Designing a minibinder against a Streptomyces I36 family protein

The site on this target, a Streptomyces protein of peptidase inhibitor family I36, posed a problem of mixed chemistry. It was built largely from loops, where leucine, methionine and tyrosine side chains lay among serines, asparagines and positively charged residues. A binder had to cover the greasy parts while supplying partners for any polar groups it took away from water.

The target sequence: MPKNNSTAMRALVVAGATALSTLALGVSGASASSHTCTYDNACLYENAELEGMYLDSNSSLAMWSLSRYAGQPDTYGKSPYMGDGVKTNASSLDNWDIDSVIGVFYNSSYRGPCFTVGAYKRAMNFKSVTLSGGGGVANDRMNSHQFNNAC

The starting binder, 93 residues long: MKTLKLSKGDNSVVVYRDGDSYRLEFKVGDYKLELEYDPETGDEYVVDDDDDLPENGILTKEIANKIVELFREAIDALENNEELSFYYKEIEL

Modelled complex:
């Protein structure tokens, strides 16, 4: 049995290398977070102007109020729903699918008053969008979107 | 009150009429979700159960879409006094 000394020498291998430079990030962490939409996705945003919490979706969503915003857990470790339990609170949409239009619908399951976001276009503020069929403005009311289904 | 139920092991989807509305109750293990459909608004809502939804787990976008589709089909069946006659292999979790 080799022993004794070689194992003691191995303690040297655990030379703790403390990285002192890890504190020099200097990130302001300020406000105006800017999310770049994922290619070929519909990107839904809490606030107008593609701001706030967001969700990138590579597919149609039949019910926005079942979806949570990504990347911003609350104090309980959960991201909020895109709706607050009554209606979605998404306020802008960025369509990064160059080949598809997106129908955005008041009701779940791609139904009800709606509007369209063209391929590679944006709806920067749902308050400025008038829904089909006399449905009023889209602000804080939409609950589904479907690729390739123009309103 | 009519009730339509699909179940497999500990997983289930139950849809029923509750007064002038419809409800769906979805269960996978300990995870539970309840939706309400109000025919006056024509929309489904999450009935807030505040149970922890897994951030990356059971309620994927694909599963959520299938639940909503099932809910609509079940509502149509209940409106027409029919048994559920759909083929539900895609709710396997």
């Amino acid at each position: 049995m080799p022993k004794n000394n070689s194992t003691a020498m191995r303690a040297l291998v655990v030379a703790g290398a403390t990285a002192l430079s890890t504190l020099a990030l200097g990130v302001s962490g300020a406000s105006a977070s800017s999310h770049t939409c994922t290619y070929d996705n519909a990107c839904l945003y809490e606030n107008a102007e593609l701001e706030g919490m967001y969700l990138d979706s590579n597919s149609s969503l039949a019910m926005w109020s079942l979806s949570r915003y990504a990347g911003q857990p609350d104090t309980y470790g959960k991201s909020p729903y895109m709706g607050d339990g009554v209606k979605t609170n998404a306020s802008s949409l960025d369509n990064w699918d160059i080949d598809s239009v997106i129908g955005v619908f008041y009701n779940s399951s791609y139904r009800g008053p709606c509007f369209t976001v063209g391929a590679y276009k944006r709806a920067m503020n749902f308050k400025s969008v008038t829904l089909s069929g006399g449905g009023g403005v889209a602000n804080d009311r939409m609950n589904s979107h479907q690729f390739n289904n123009a309103c | 009150m009519k009730t339509l139920k699909l179940s497999k092991g500990d997983n289930s989807v139950v849809v029923y009429r509750d007064g002038d509305s419809y409800r769906l109750e979805f269960k996978v293990g300990d995870y539970k979700l309840e939706l309400e459909y109000d025919p006056e608004t024509g929309d489904e809502y999450v009935v807030d159960d505040d149970d922890d939804l897994p951030e990356n787990g059971i309620l994927t976008k694909e599963i959520a879409n299938k639940i909503v589709e099932l809910f609509r089909e079940a509502i149509d069946a209940l409106e027409n006094n029919e048994e559920l006659s759909f083929y539900y292999k895609e709710i396997e979790l």

Every structure here, and every gain, loss or tie, was computed rather than measured. In the starting model, the binder's fourth and fifth strands and second helix formed most of the interface. Binder L33, L35, V46, L59 and A64 gathered around target L66, while binder D43 and E44 hydrogen-bonded to target S108. Each variant was compared with the reference, meaning the best design up to that point.

Variant 1. D43->E with L59->V was predicted to weaken binding. Binder D43, on the fifth strand, had formed a salt bridge with target K87 and hydrogen bonds to target S108 and N143, while loop residue L59 had rested against target L66. The model could not place the variant reliably. A longer acid might have overshot its partners, or a shorter hydrophobic side chain fallen short, but the two effects could not be separated. The starting design remained the reference.

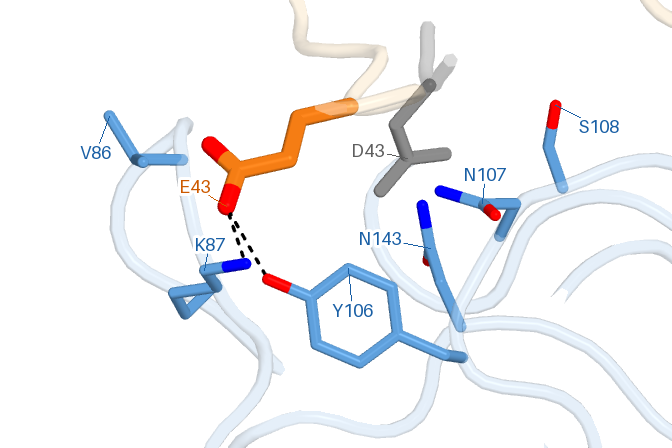
D43->E near target K87, S108 and N143, with the old side chain gray, the new one orange and target residues blue. Here and below, any dashes link polar atoms that lie close in one sampled model; the discussion ignores those that don't recur across predictions.

Variant 2. D49->L with P54->S was predicted to boost binding greatly. Neither binder position had made a lasting contact before. Now L49, on the fifth strand, lay against target Y81, and S54, in the first helix, hydrogen-bonded to target R68 and Y81. The binder shifted, bringing its D51 to target Y81 and its E55 into a salt bridge with target K78, although V46 left target L66. Engaging this additional patch probably explained the gain, and both changes entered the reference.

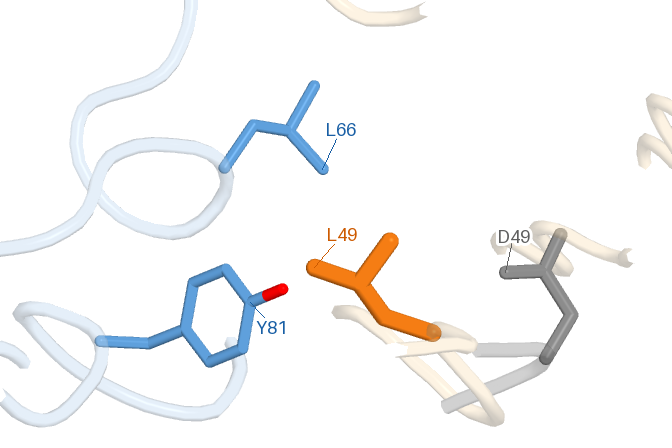
D49->L with target L66 and Y81.

Variant 3. K61->I left predicted binding about the same. The lysine, in the binder's second helix, had touched target L61 and hydrogen-bonded to the backbone of target D56. Isoleucine kept the nonpolar contact and gave up the bond, suggesting that the bond contributed little overall. The reference kept its lysine.

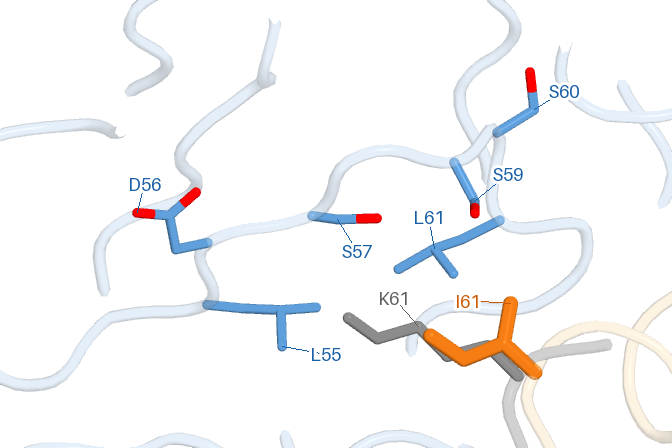
K61->I beside target D56 and L61.

Variant 4. With R72->D, the design came out ahead in the prediction. The arginine, also in the second helix, had pressed against target S109 and R111, putting two positive charges close together. Aspartate formed a salt bridge with R111 and a hydrogen bond to S109. Turning repulsion into attraction was the likely benefit, and because this change came alone, the credit was its own. D72 was carried forward.

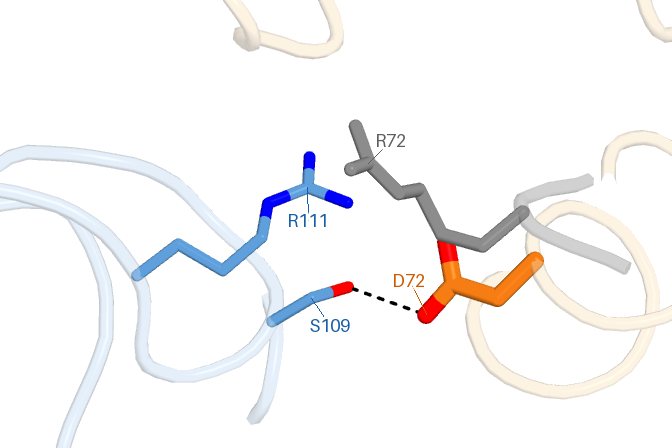
R72->D facing target S109 and R111.

Variant 5. E44->Y together with K61->H was predicted to strengthen binding. On the binder's fifth strand, tyrosine traded the glutamate's hydrogen bond to target S108 for packing against both M63 and S108. Histidine stayed against target L55 and L61 but lost the lysine's contacts with D56 and S57. An aromatic ring plausibly suited the methionine better than a carboxylate did, though the pairing left each change's share unknown. Both joined the reference.

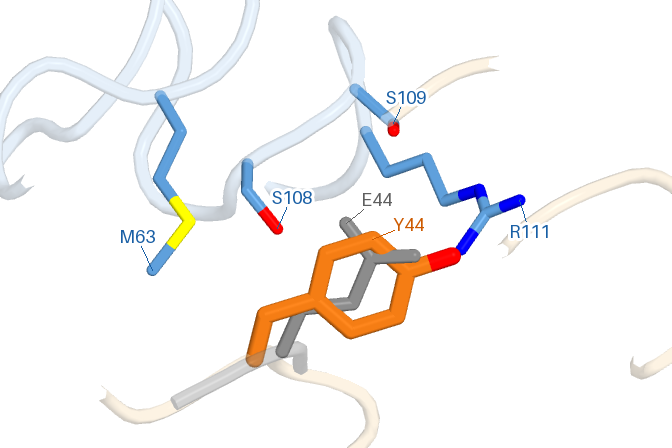
E44->Y alongside target M63 and S108.

Variant 6. G42->D with H61->Q made no appreciable difference to predicted binding. Binder G42, on the fifth strand, had only grazed target N107; aspartate made a backbone hydrogen bond there and a salt bridge with target R111. Glutamine left target L55, kept L61, and hydrogen-bonded to S57 and the D56 backbone. Such polar bonds replace bonds to water, which may explain why they brought no net gain. Neither change was kept.

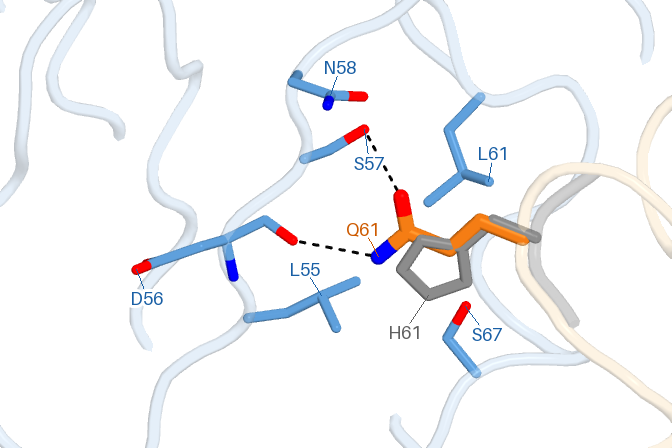
H61->Q among target L55, D56, S57 and L61.

Variant 7. H61->Q with A64->S came out level in the prediction. Glutamine again bonded to target D56 and S57. Serine, one turn along the same helix, touched target L66 just as alanine had, so a small polar side chain seemed tolerable beside that leucine. Binder D51 and S54 lost their links to target R68 without an evident net cost. The reference stood.

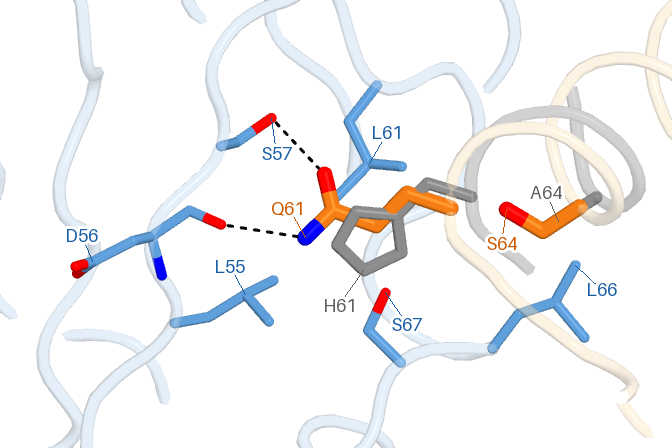
H61->Q and A64->S near target D56, S57, L61 and L66.

Variant 8. V46->N made the design less likely to bind, by the model. The binder's valine had nestled against target G85, and the two backbones had shared a hydrogen bond. Asparagine hardly reached G85, and binder S54 and E55 also lost their holds on target R68 and K78. Valine favors strand geometry much more than asparagine does, so it may have held the fifth strand in position for backbone pairing. It was retained.

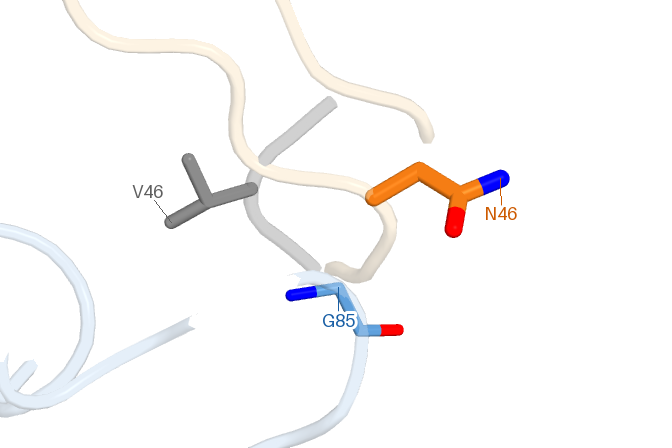
V46->N at target G85, with the old binder laid onto the new pose.

Variant 9. G42->D, this time alone, had a neutral effect on predicted binding. The aspartate again made its backbone bond to target N107 and its salt bridge with target R111. Binder D72 already paired with that arginine in the reference, so a second acid perhaps had little to add. Glycine stayed.

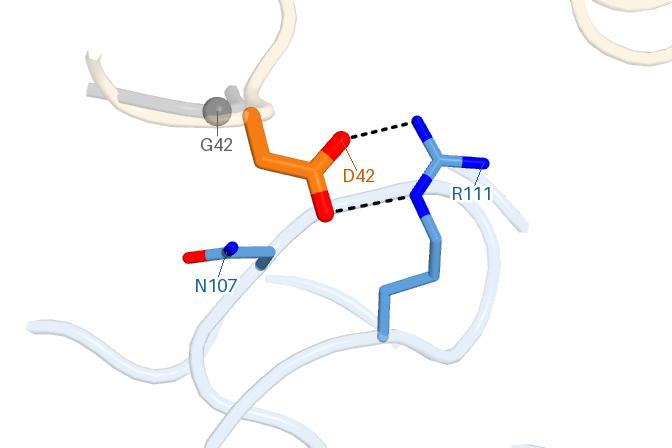
G42->D next to target N107 and R111.

Variant 10. D43->N with A64->W was predicted to diminish binding severely. Binder D43 had leaned on target N107 and hydrogen-bonded to both the side chain and backbone of S108, while A64 had sat against target L66. No trustworthy arrangement of the complex emerged. Asparagine removed the charge and swapped an acceptor for a donor, and tryptophan may have been too large for alanine's space. Either could have been responsible, and both were discarded.

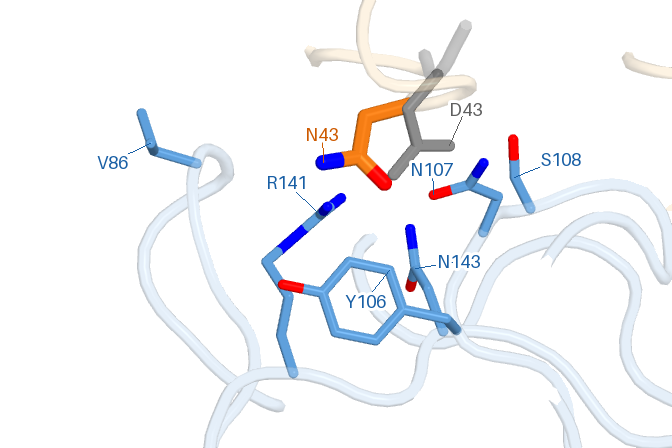
D43->N near target N107 and S108, with the variant laid onto the earlier design's pose.

Variant 11. The combination of S54->G and D72->S fell behind in the prediction. Glycine could not make the binder serine's hydrogen bond to target R68, and it also tends to loosen helices. Serine at binder position 72 kept neither the bond to target S109 nor the salt bridge with R111. Binder E55 let go of target K78 as well. Polar contacts had thus been lost in two separate patches, either of which could have mattered, and the reference was unchanged.

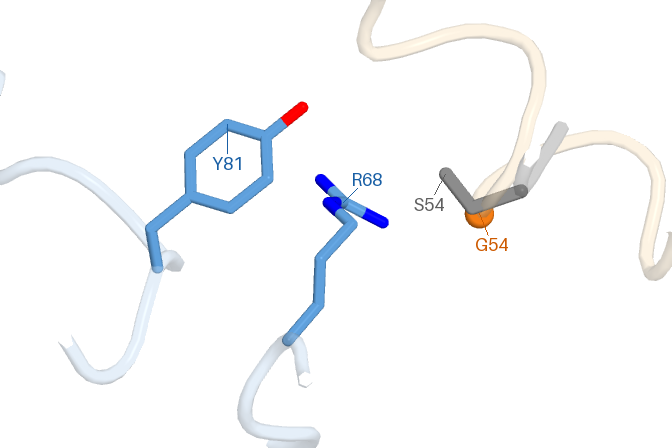
S54->G with target R68 and Y81.

Variant 12. With D50->E and H61->M, the model found binding about as likely as before. Binder D50, in a loop, had merely brushed target Y81; glutamate made a backbone hydrogen bond to it, while neighboring D51 lost its own bond to that tyrosine. Methionine lay against target S57 and L61 in place of L55 and L61. These looked like roughly even exchanges, and neither was adopted.

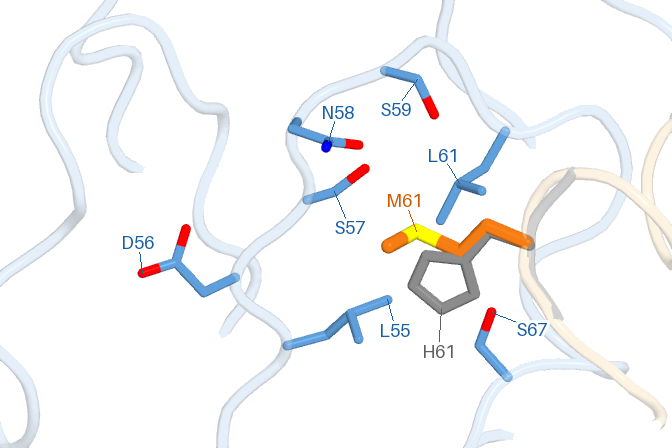
H61->M among target L55, S57 and L61.

Variant 13. Y37->S neither strengthened nor weakened predicted binding to any clear degree. This position on the binder's fourth strand had no persistent contact with the target as either tyrosine or serine, so removing the ring apparently cost the interface little. The reference kept Y37.

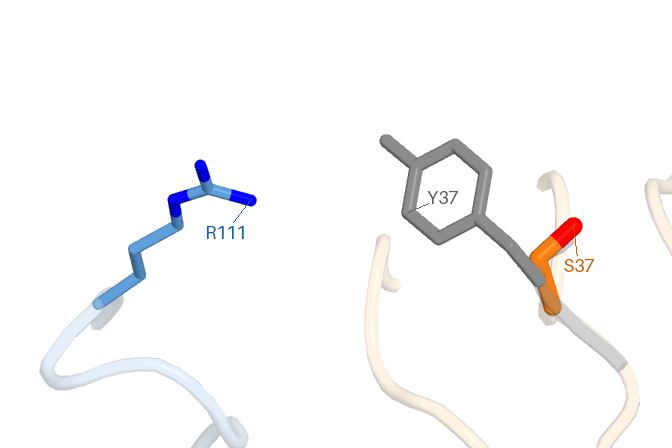
Y37->S with target R111.

Variant 14. L35->Y with H61->M put the design far behind in the prediction. Binder L35, on the fourth strand, had touched target M63. Tyrosine reached M63, S65 and L66 and hydrogen-bonded to the S65 backbone, but binder V46 lost both its packing and its backbone bond with target G85. Methionine still covered target L55 and L61, and its presence in variant 12 had done no evident harm. Suspicion therefore fell on the tyrosine, whose bulk may have pried the adjacent strand off the target. Both changes were dropped.

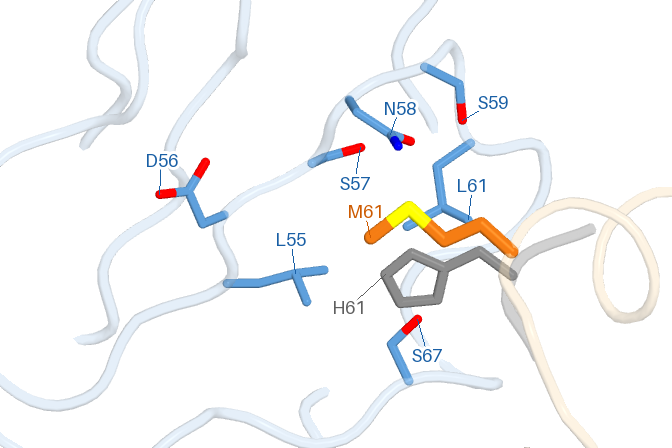
H61->M against target L55, S57 and L61.

Variant 15. D43->S with Y44->W was much less likely to bind, according to the model. Serine kept none of the binder aspartate's contacts with target N107 and S108. Tryptophan preserved the tyrosine's packing on target M63 and S108 and added a hydrogen bond to S108. The missing aspartate was the more obvious explanation, although strain from the larger ring could not be excluded. The reference held.

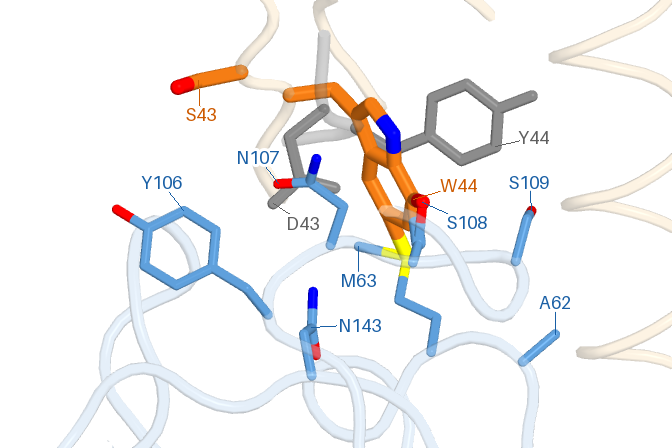
Y44->W and D43->S near target M63, N107 and S108.

Variant 16. E25->S with L49->D was predicted to weaken binding. Binder position 25, on the third strand, stayed clear of the target either way. The restored D49 touched and hydrogen-bonded to target Y81, yet binder D51, S54 and E55 lost polar links to target Y81, R68 and K78, respectively. Leucine probably gave the tyrosine ring a better surface and helped seat the nearby helix, though an indirect effect of S25 remained possible. Neither change was kept.

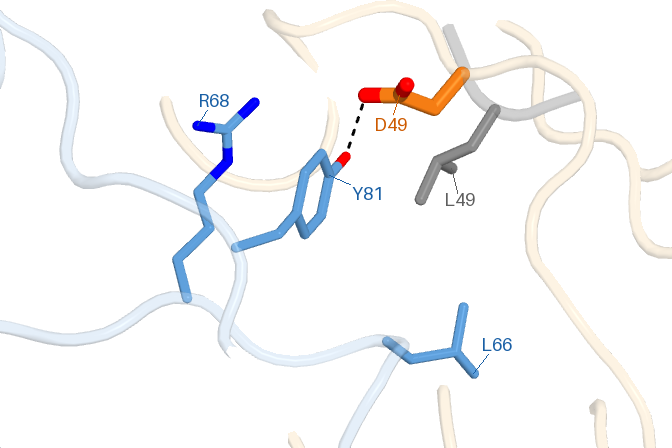
L49->D near target L66, R68 and Y81.

The best design overall was variant 5, which carried E44->Y, D49->L, P54->S, K61->H and R72->D. It was predicted to bind far better than the starting design, and its interface was modelled with confidence.

Its sequence: MKTLKLSKGDNSVVVYRDGDSYRLEFKVGDYKLELEYDPETGDYYVVDLDDDLSENGILTHEIANKIVELFDEAIDALENNEELSFYYKEIEL

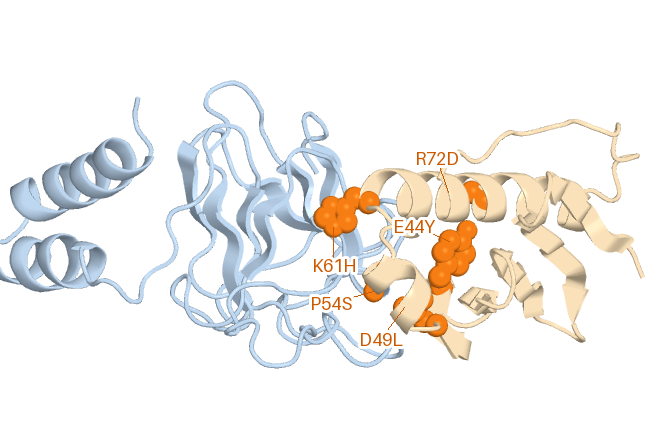
The whole final complex, with the target pale blue, the binder pale orange and side chains that differ from the start as orange spheres.

The predictions favored a binder that covered the target's M63 and L66 with modest nonpolar side chains, here L33, L35, A64 and V68, joined by aromatic Y44. They favored valine at binder position 46, pairing backbones with target G85, and aspartate at 43, bonding to target S108. Every variant that replaced D43 fared worse, though each carried a second change. Around target Y81, R68 and K78, the preferred arrangement was nonpolar L49, hydrogen-bonding S54 and acidic D51 and E55. Target R111 was best met by an acid at binder position 72, with no evident reward for another at 42. Binder position 61 accepted varied side chains, all of which touched target L61.

The predictions argued against a positive charge facing target R111, asparagine at binder position 46 and, more tentatively, large rings at 35 or 64. Extra contacts were no guarantee of improvement, especially when they came at the expense of the fifth strand's hold on the target.